# Editing a minibinder against a glyoxalase-family protein

The starting design was a 90-residue minibinder that set its first helix and first strand against the target, a glyoxalase/bleomycin resistance protein/dioxygenase.

Target sequence: MDFNQGYKVIFVNCEETALHFFSNVPGFKLYEKIEIQGRQCPIMQLKNGDFMMLVEKEAVEPETIVLKTDDCLRDYHLLKKRSIATLTKPRYVDNGLELCFSDPTGNHFIVLEERDYTDA

Starting binder: PKVLAKVTRTVPDNEESIERVFNFFGFLFSIILRLEEEEGEENAVAVEVDFSTDENGNIVFTFTIFKGGEGAKATYDPDKYLEKLKARRQ

The two are predicted to dock like this:
Amino acid sequence: MDFNQGYKVIFVNCEETALHFFSNVPGFKLYEKIEIQGRQCPIMQLKNGDFMMLVEKEAVEPETIVLKTDDCLRDYHLLKKRSIATLTKPRYVDNGLELCFSDPTGNHFIVLEERDYTDA
Amino acid sequence: PKVLAKVTRTVPDNEESIERVFNFFGFLFSIILRLEEEEGEENAVAVEVDFSTDENGNIVFTFTIFKGGEGAKATYDPDKYLEKLKARRQ
Repeated sequence: MDFNQGYKVIFVNCEETALHFFSNVPGFKLYEKIEIQGRQCPIMQLKNGDFMMLVEKEAVEPETIVLKTDDCLRDYHLLKKRSIATLTKPRYVDNGLELCFSDPTGNHFIVLEERDYTDA
Repeated sequence: PKVLAKVTRTVPDNEESIERVFNFFGFLFSIILRLEEEEGEENAVAVEVDFSTDENGNIVFTFTIFKGGEGAKATYDPDKYLEKLKARRQ
């Protein structure tokens, strides 16, 4: 879910496992944990200042999340050092350069460096 | 009334910082409504925002989301709290 105010929700099947995973992703920092309905919900802050809340629930349907970056190759290098098993090599796409990885729940993350190929 | 979430934020007393905290509270409200909708109870949710000034002149906001209380209108209106903050300064 994206509210166009720099906040996102990622549903996960295990809060503790997801927090551990995202704490190992460069550019993600634990900002705060809040308790909602007796459940711990970590809020991660991304390097661009956006927030991402990890919300545990049963029967998660994995989603695809696009994370924007200003330098996909730098991010690849950093992610590769963290031994993220699902990490893909950067590849060119119609609107830029992207890499992908998955979290333990199976959510698919696209790290996209947008390129504006507007012809005049 | 059952407290669903209670969050505190301390920010400098300026428009940008206050706006950012109210945007964050709106995000929390939206998430809790979505979670309550899955339980079929979203219309029983209410919000209260309290604030005070700390010793350094910062504003301390407390955002509480609860259900089962009087006035359980599922509405978050930051302008209401901005008016309260303005009135406090008089």

Along the binder's helix, F24, F27, L28, I31, I32, R34 and L35 met a largely hydrophobic target surface, while E36 hydrogen-bonded to target Q37 and E38 paired with target K57. On the binder's strand, L4 made a backbone hydrogen bond with target Q37, and R9 formed a salt bridge with target E32.

All structures here were predicted, and every binding outcome was computed from them rather than measured. Each step was compared with the reference, the best design up to that point.

## Step 1: N23M

The binder's helical N23 only grazed target Y7. Under N23M, the predicted interaction was essentially unaffected, and the starting design remained the reference. Methionine merely brushed target Q5, probably too peripheral a contact to matter.

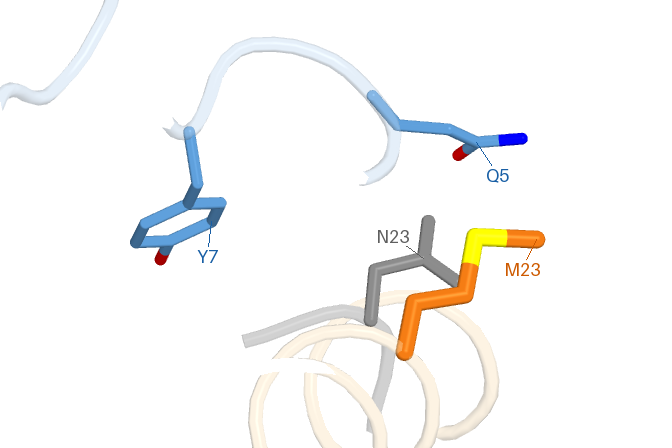
N23M near target Q5 and Y7, with the old side chain gray, the new one orange and target residues blue. Throughout, dashed lines are the polar contacts of just the one model drawn; a bond that most other predictions lack is treated as absent in the text.

## Step 2: L4V+A5V

On the binder's strand, L4 lay against target Q37, and A5 just reached target E35 and I36. The substitutions enhanced predicted affinity and were carried forward.

V4 kept the contact and backbone bond with target Q37, while V5 settled against target I36, which binder L28 and I32 stopped packing against. Valine suits strands and may have steadied this one, though neither edit was tested alone.

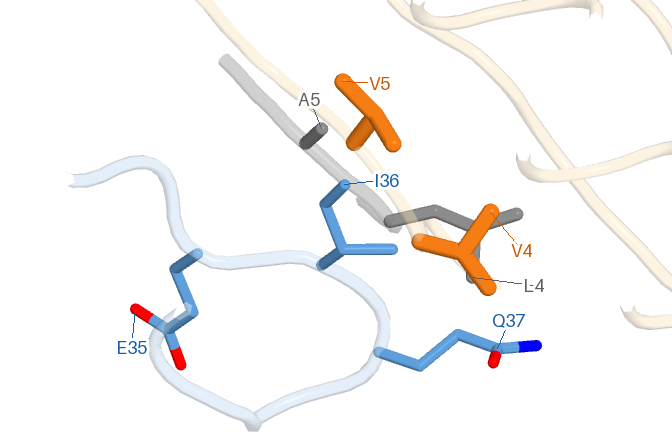
L4V+A5V beside target E35, I36 and Q37.

## Step 3: I31V

In the reference, binder I31 rested on target M53. I31V made the design bind better in the model and was kept. Valine reached both V9 and M53 of the target, suggesting that a smaller side chain let the helix seat more comfortably.

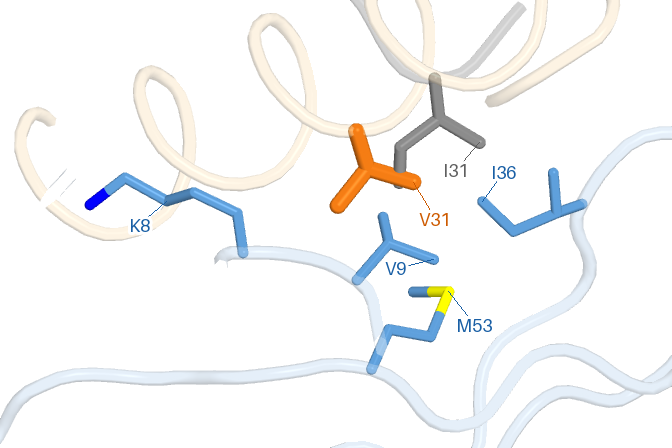
I31V among target K8, V9, I36 and M53.

## Step 4: E38V+K67S

Binder E38 touched target F11 and formed a salt bridge with target K57, while K67, on the binder's third strand, skimmed target Q37. The result was a tighter predicted binder, which became the reference.

V38 retained the contact with target F11, binder R34 lost its own, and S67 had no consistent partner. A nonpolar neighbour may suit that aromatic ring, but the contacts do not explain the gain or separate the edits.

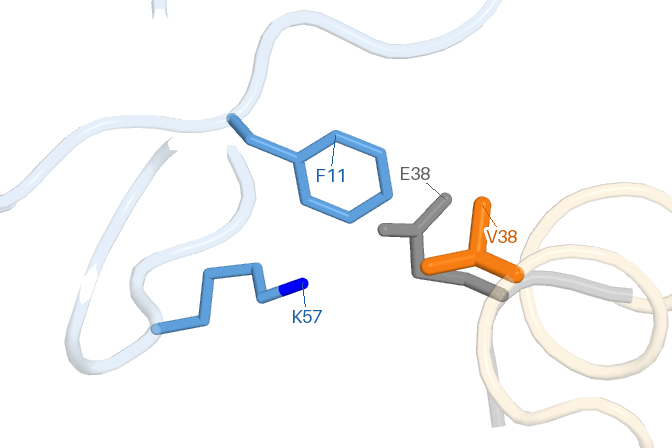
E38V beside target F11 and K57.

## Step 5: V38Y

Binder V38 leaned on target F11. With V38Y, the computed interaction was about the same, so valine stayed. Tyrosine met target F11 and K57 and hydrogen-bonded to the backbone of target A59, and binder E39 paired with target K57. These extra contacts brought no evident benefit, perhaps because they competed with water.

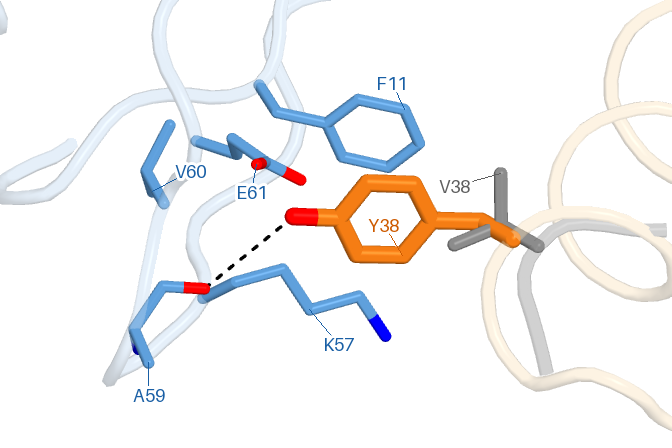
V38Y with target F11, K57, A59, V60 and E61.

## Step 6: F24W

The binder's helical F24 nestled against target Y31, I43 and F51. F24W sharply reduced predicted affinity and was dropped. Tryptophan kept only F51 of those partners, suggesting that its larger ring did not fit the same hollow.

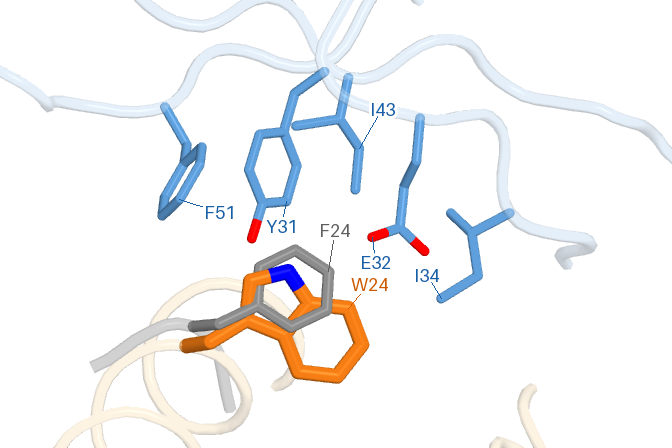
F24W among target Y31, E32, I34, I43 and F51.

## Step 7: V7Y+R34M

On the binder's strand, V7 grazed target I34; on its helix, R34 lay against target V9 and paired with target E63. V7Y+R34M made modelled binding far worse, and the reference stood.

Y7 pressed on target E32 and I34, while M34 kept only target V9. The strand lost its backbone bond to target Q37 and its salt bridge to target E32, possibly through crowding by tyrosine, although both edits could have contributed.

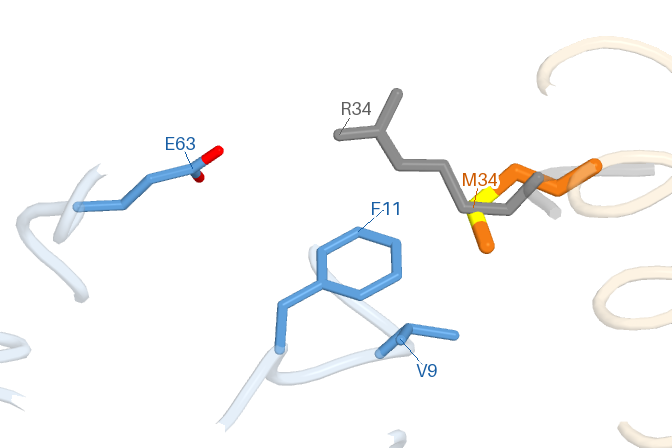
R34M beside target V9, F11 and E63.

## Step 8: L28F+L35D

Binder L28 lightly touched target I43 and M53, and binder L35 sat on target F11 and V55. This pair gave a far looser predicted binder and was discarded. The complex could not be modelled reliably, leaving no new contacts to interpret. Burying a charge or crowding the helix face could each be responsible.

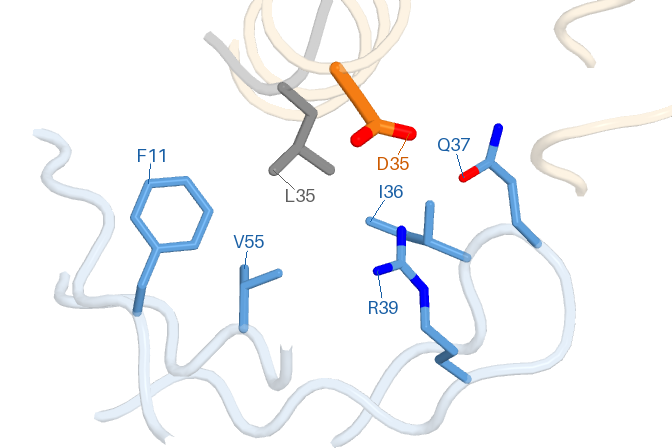
L35D with target F11, I36, Q37, R39 and V55.

## Step 9: V5F+F24W

In the reference, binder V5 only brushed target E35 and I36, while binder F24 engaged target Y31, I43 and F51. Under V5F+F24W, interaction was predicted to be strongly disfavoured, and neither edit was kept.

The binder shifted, with F5 against target I36 and W24 making only glancing contacts. Since F24W had already fared badly alone, it was the likelier cause.

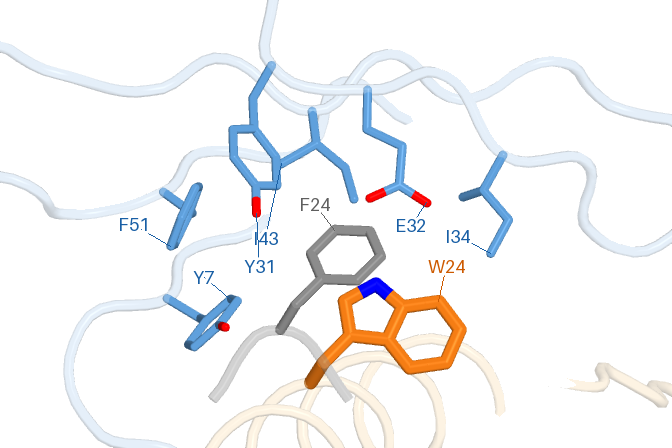
F24W with target Y7, Y31, E32, I34, I43 and F51.

## Step 10: L35K

Binder L35 covered target F11 and V55. The lysine substitution reduced predicted affinity, so leucine remained. K35 kept both partners, added target I36 and hydrogen-bonded to target Q37, while binder F24 lost target Y31. Placing a charge beside hydrophobic residues probably cost more than the new contacts returned.

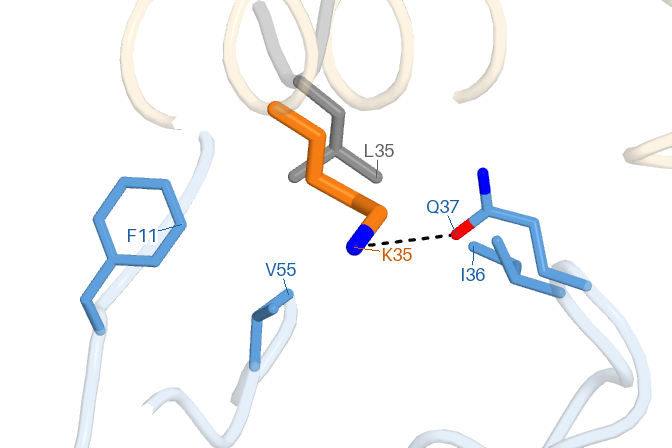
L35K among target F11, I36, Q37 and V55.

## Step 11: R34M

Binder R34 combined contact with target V9 and a salt bridge to target E63. R34M alone made computed binding worse and was set aside. Methionine touched target V9 and F11, but the salt bridge vanished and the binder moved, suggesting that the charge helped position it. The larger loss in step 7 implies that V7Y added harm there.

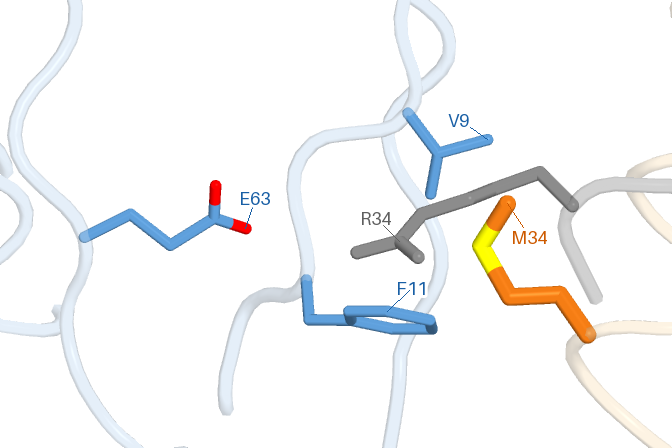
R34M near target V9, F11 and E63.

## Step 12: F24I+L35M

Binder F24 contacted target Y31, I43 and F51, and binder L35 contacted target F11 and V55. The edited binder was predicted to be far looser than the reference and was not retained.

I24 held only target F51, while M35 traded target F11 for I36. The thinner contact at position 24 echoed F24W and hints at a need for phenylalanine's shape, though L35M may share the blame.

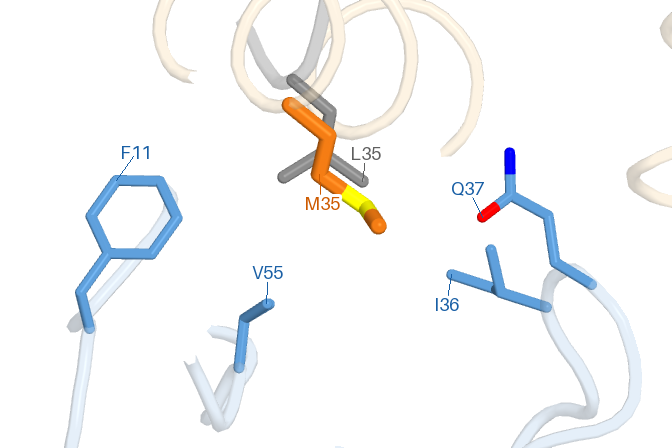
L35M among target F11, I36, Q37 and V55.

## Step 13: R34F

Binder R34 spanned target V9 and E63. With R34F, the modelled interaction was disfavoured, and arginine stayed. Phenylalanine met target V9 and F11, while binder L35 lost target V55. As with methionine, hydrophobic contact apparently could not replace the salt bridge.

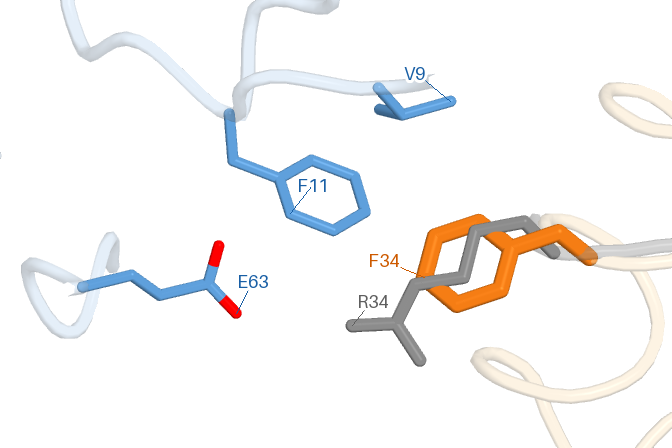
R34F beside target V9, F11 and E63.

## Step 14: F27V+V38I

The binder's helical F27 lay among target K8, I43, F51, M52 and M53, and binder V38 touched target F11. The substitutions reduced predicted affinity and were dropped.

The binder moved, leaving V27 against target Y7 and I38 just within reach of target K57. Removing the well-surrounded ring plausibly unseated the helix, though this step did not isolate it.

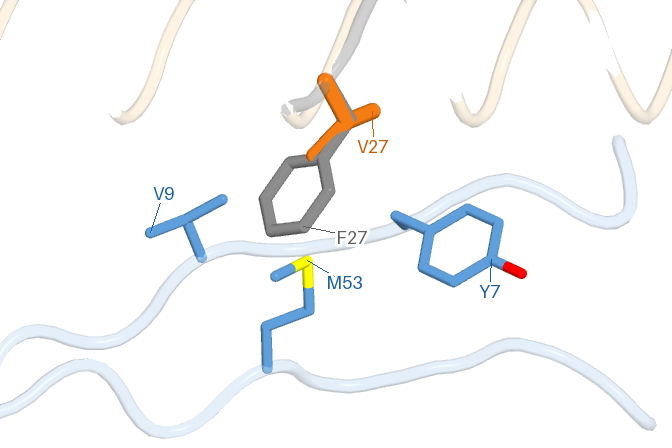
F27V near target Y7, V9 and M53, with the old binder overlaid on the new pose.

## Step 15: R9L

Binder R9 formed the strand's salt bridge with target E32. R9L made predicted binding far worse, leaving the reference unchanged. Leucine found no lasting partner, and the binder shifted, taking its F24 away from target Y31 and F51. The charge pair probably helped orient the whole interface.

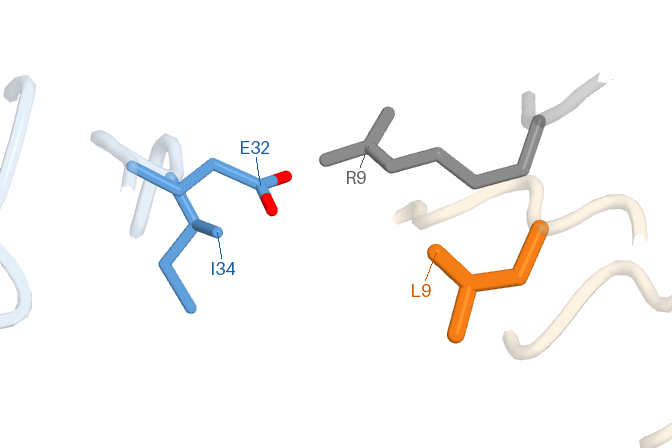
R9L near target E32 and I34.

## Step 16: F27I

Binder F27 occupied the site lined by target K8, I43, F51, M52 and M53. F27I gave a far looser binder in the prediction and was discarded.

Isoleucine met target Y7 instead, and in the shifted complex binder F24 lost target Y31 and F51. Like valine, this shorter, branched side chain seemed unable to fill the ring's place.

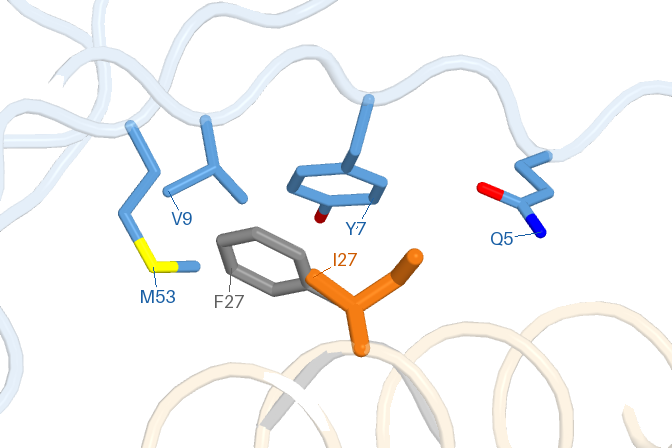
F27I near target Q5, Y7, V9 and M53, with the old binder overlaid on the new pose.

## Step 17: V5I+V31W

Binder V5 skimmed target E35 and I36, and binder V31 rested on target V9 and M53. Under V5I+V31W, interaction was predicted to be strongly disfavoured, and the reference stood.

I5 met target I36, and W31 spread across target V9, F11, M53 and V55. However, the binder shifted, its F24 losing target Y31 and F51 and its F27 losing target I43. Tryptophan may have wedged the helix out of place, consistent with step 3, but it was not tested alone.

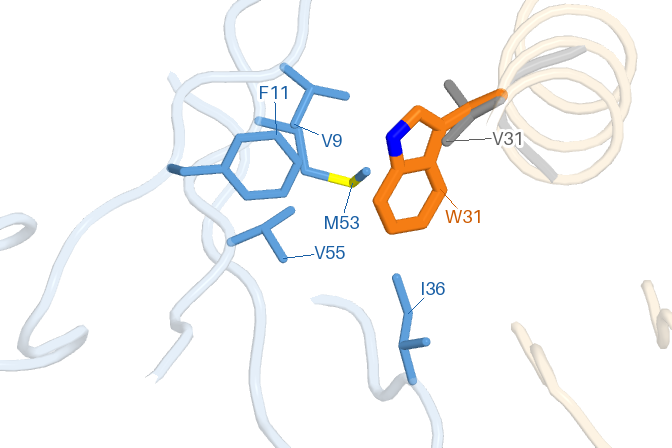
V31W among target V9, F11, I36, M53 and V55, with the old binder overlaid on the new pose.

## The final design: L4V+A5V+I31V+E38V+K67S

The best design was the reference established in step 4. It was predicted to bind far better than the start, with a confidently modelled interface.

Final binder: PKVVVKVTRTVPDNEESIERVFNFFGFLFSVILRLEEVEGEENAVAVEVDFSTDENGNIVFTFTIFSGGEGAKATYDPDKYLEKLKARRQ

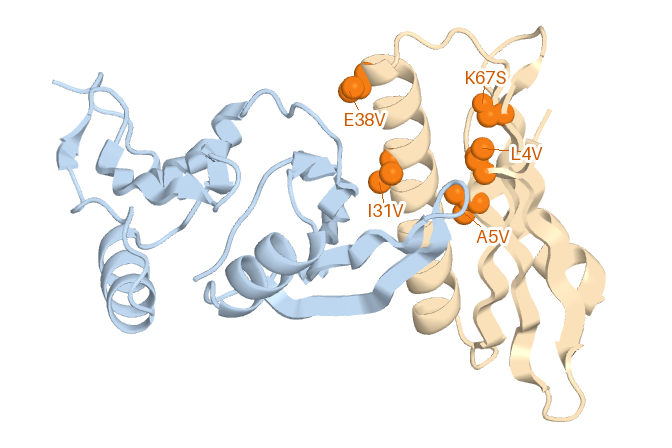
The final complex, with the target pale blue, the binder pale orange and side chains that differ from the start as orange spheres.

## What this target wants from a binder

The predictions favoured a closely fitted hydrophobic helix face. Phenylalanine suited binder position 24, against target Y31, I43 and F51, and position 27, against target K8, I43 and F51 through M53. A compact valine suited position 31, over target V9 and M53, and leucine suited position 35, over target F11 and V55. Position 38, beside target F11, accepted valine or tyrosine.

Around that face, the predictions favoured arginines at binder positions 9 and 34, paired with target E32 and E63 respectively. They also favoured valines together at positions 4 and 5, with the backbone bond to target Q37 preserved.

The changes to avoid, on these predictions, were replacing either phenylalanine, making either arginine hydrophobic and putting a charge at binder position 35. Bulky rings at positions 7 and 31 were also suspect, though tried only in pairs. Added contacts did not help when the binder was displaced from its seat.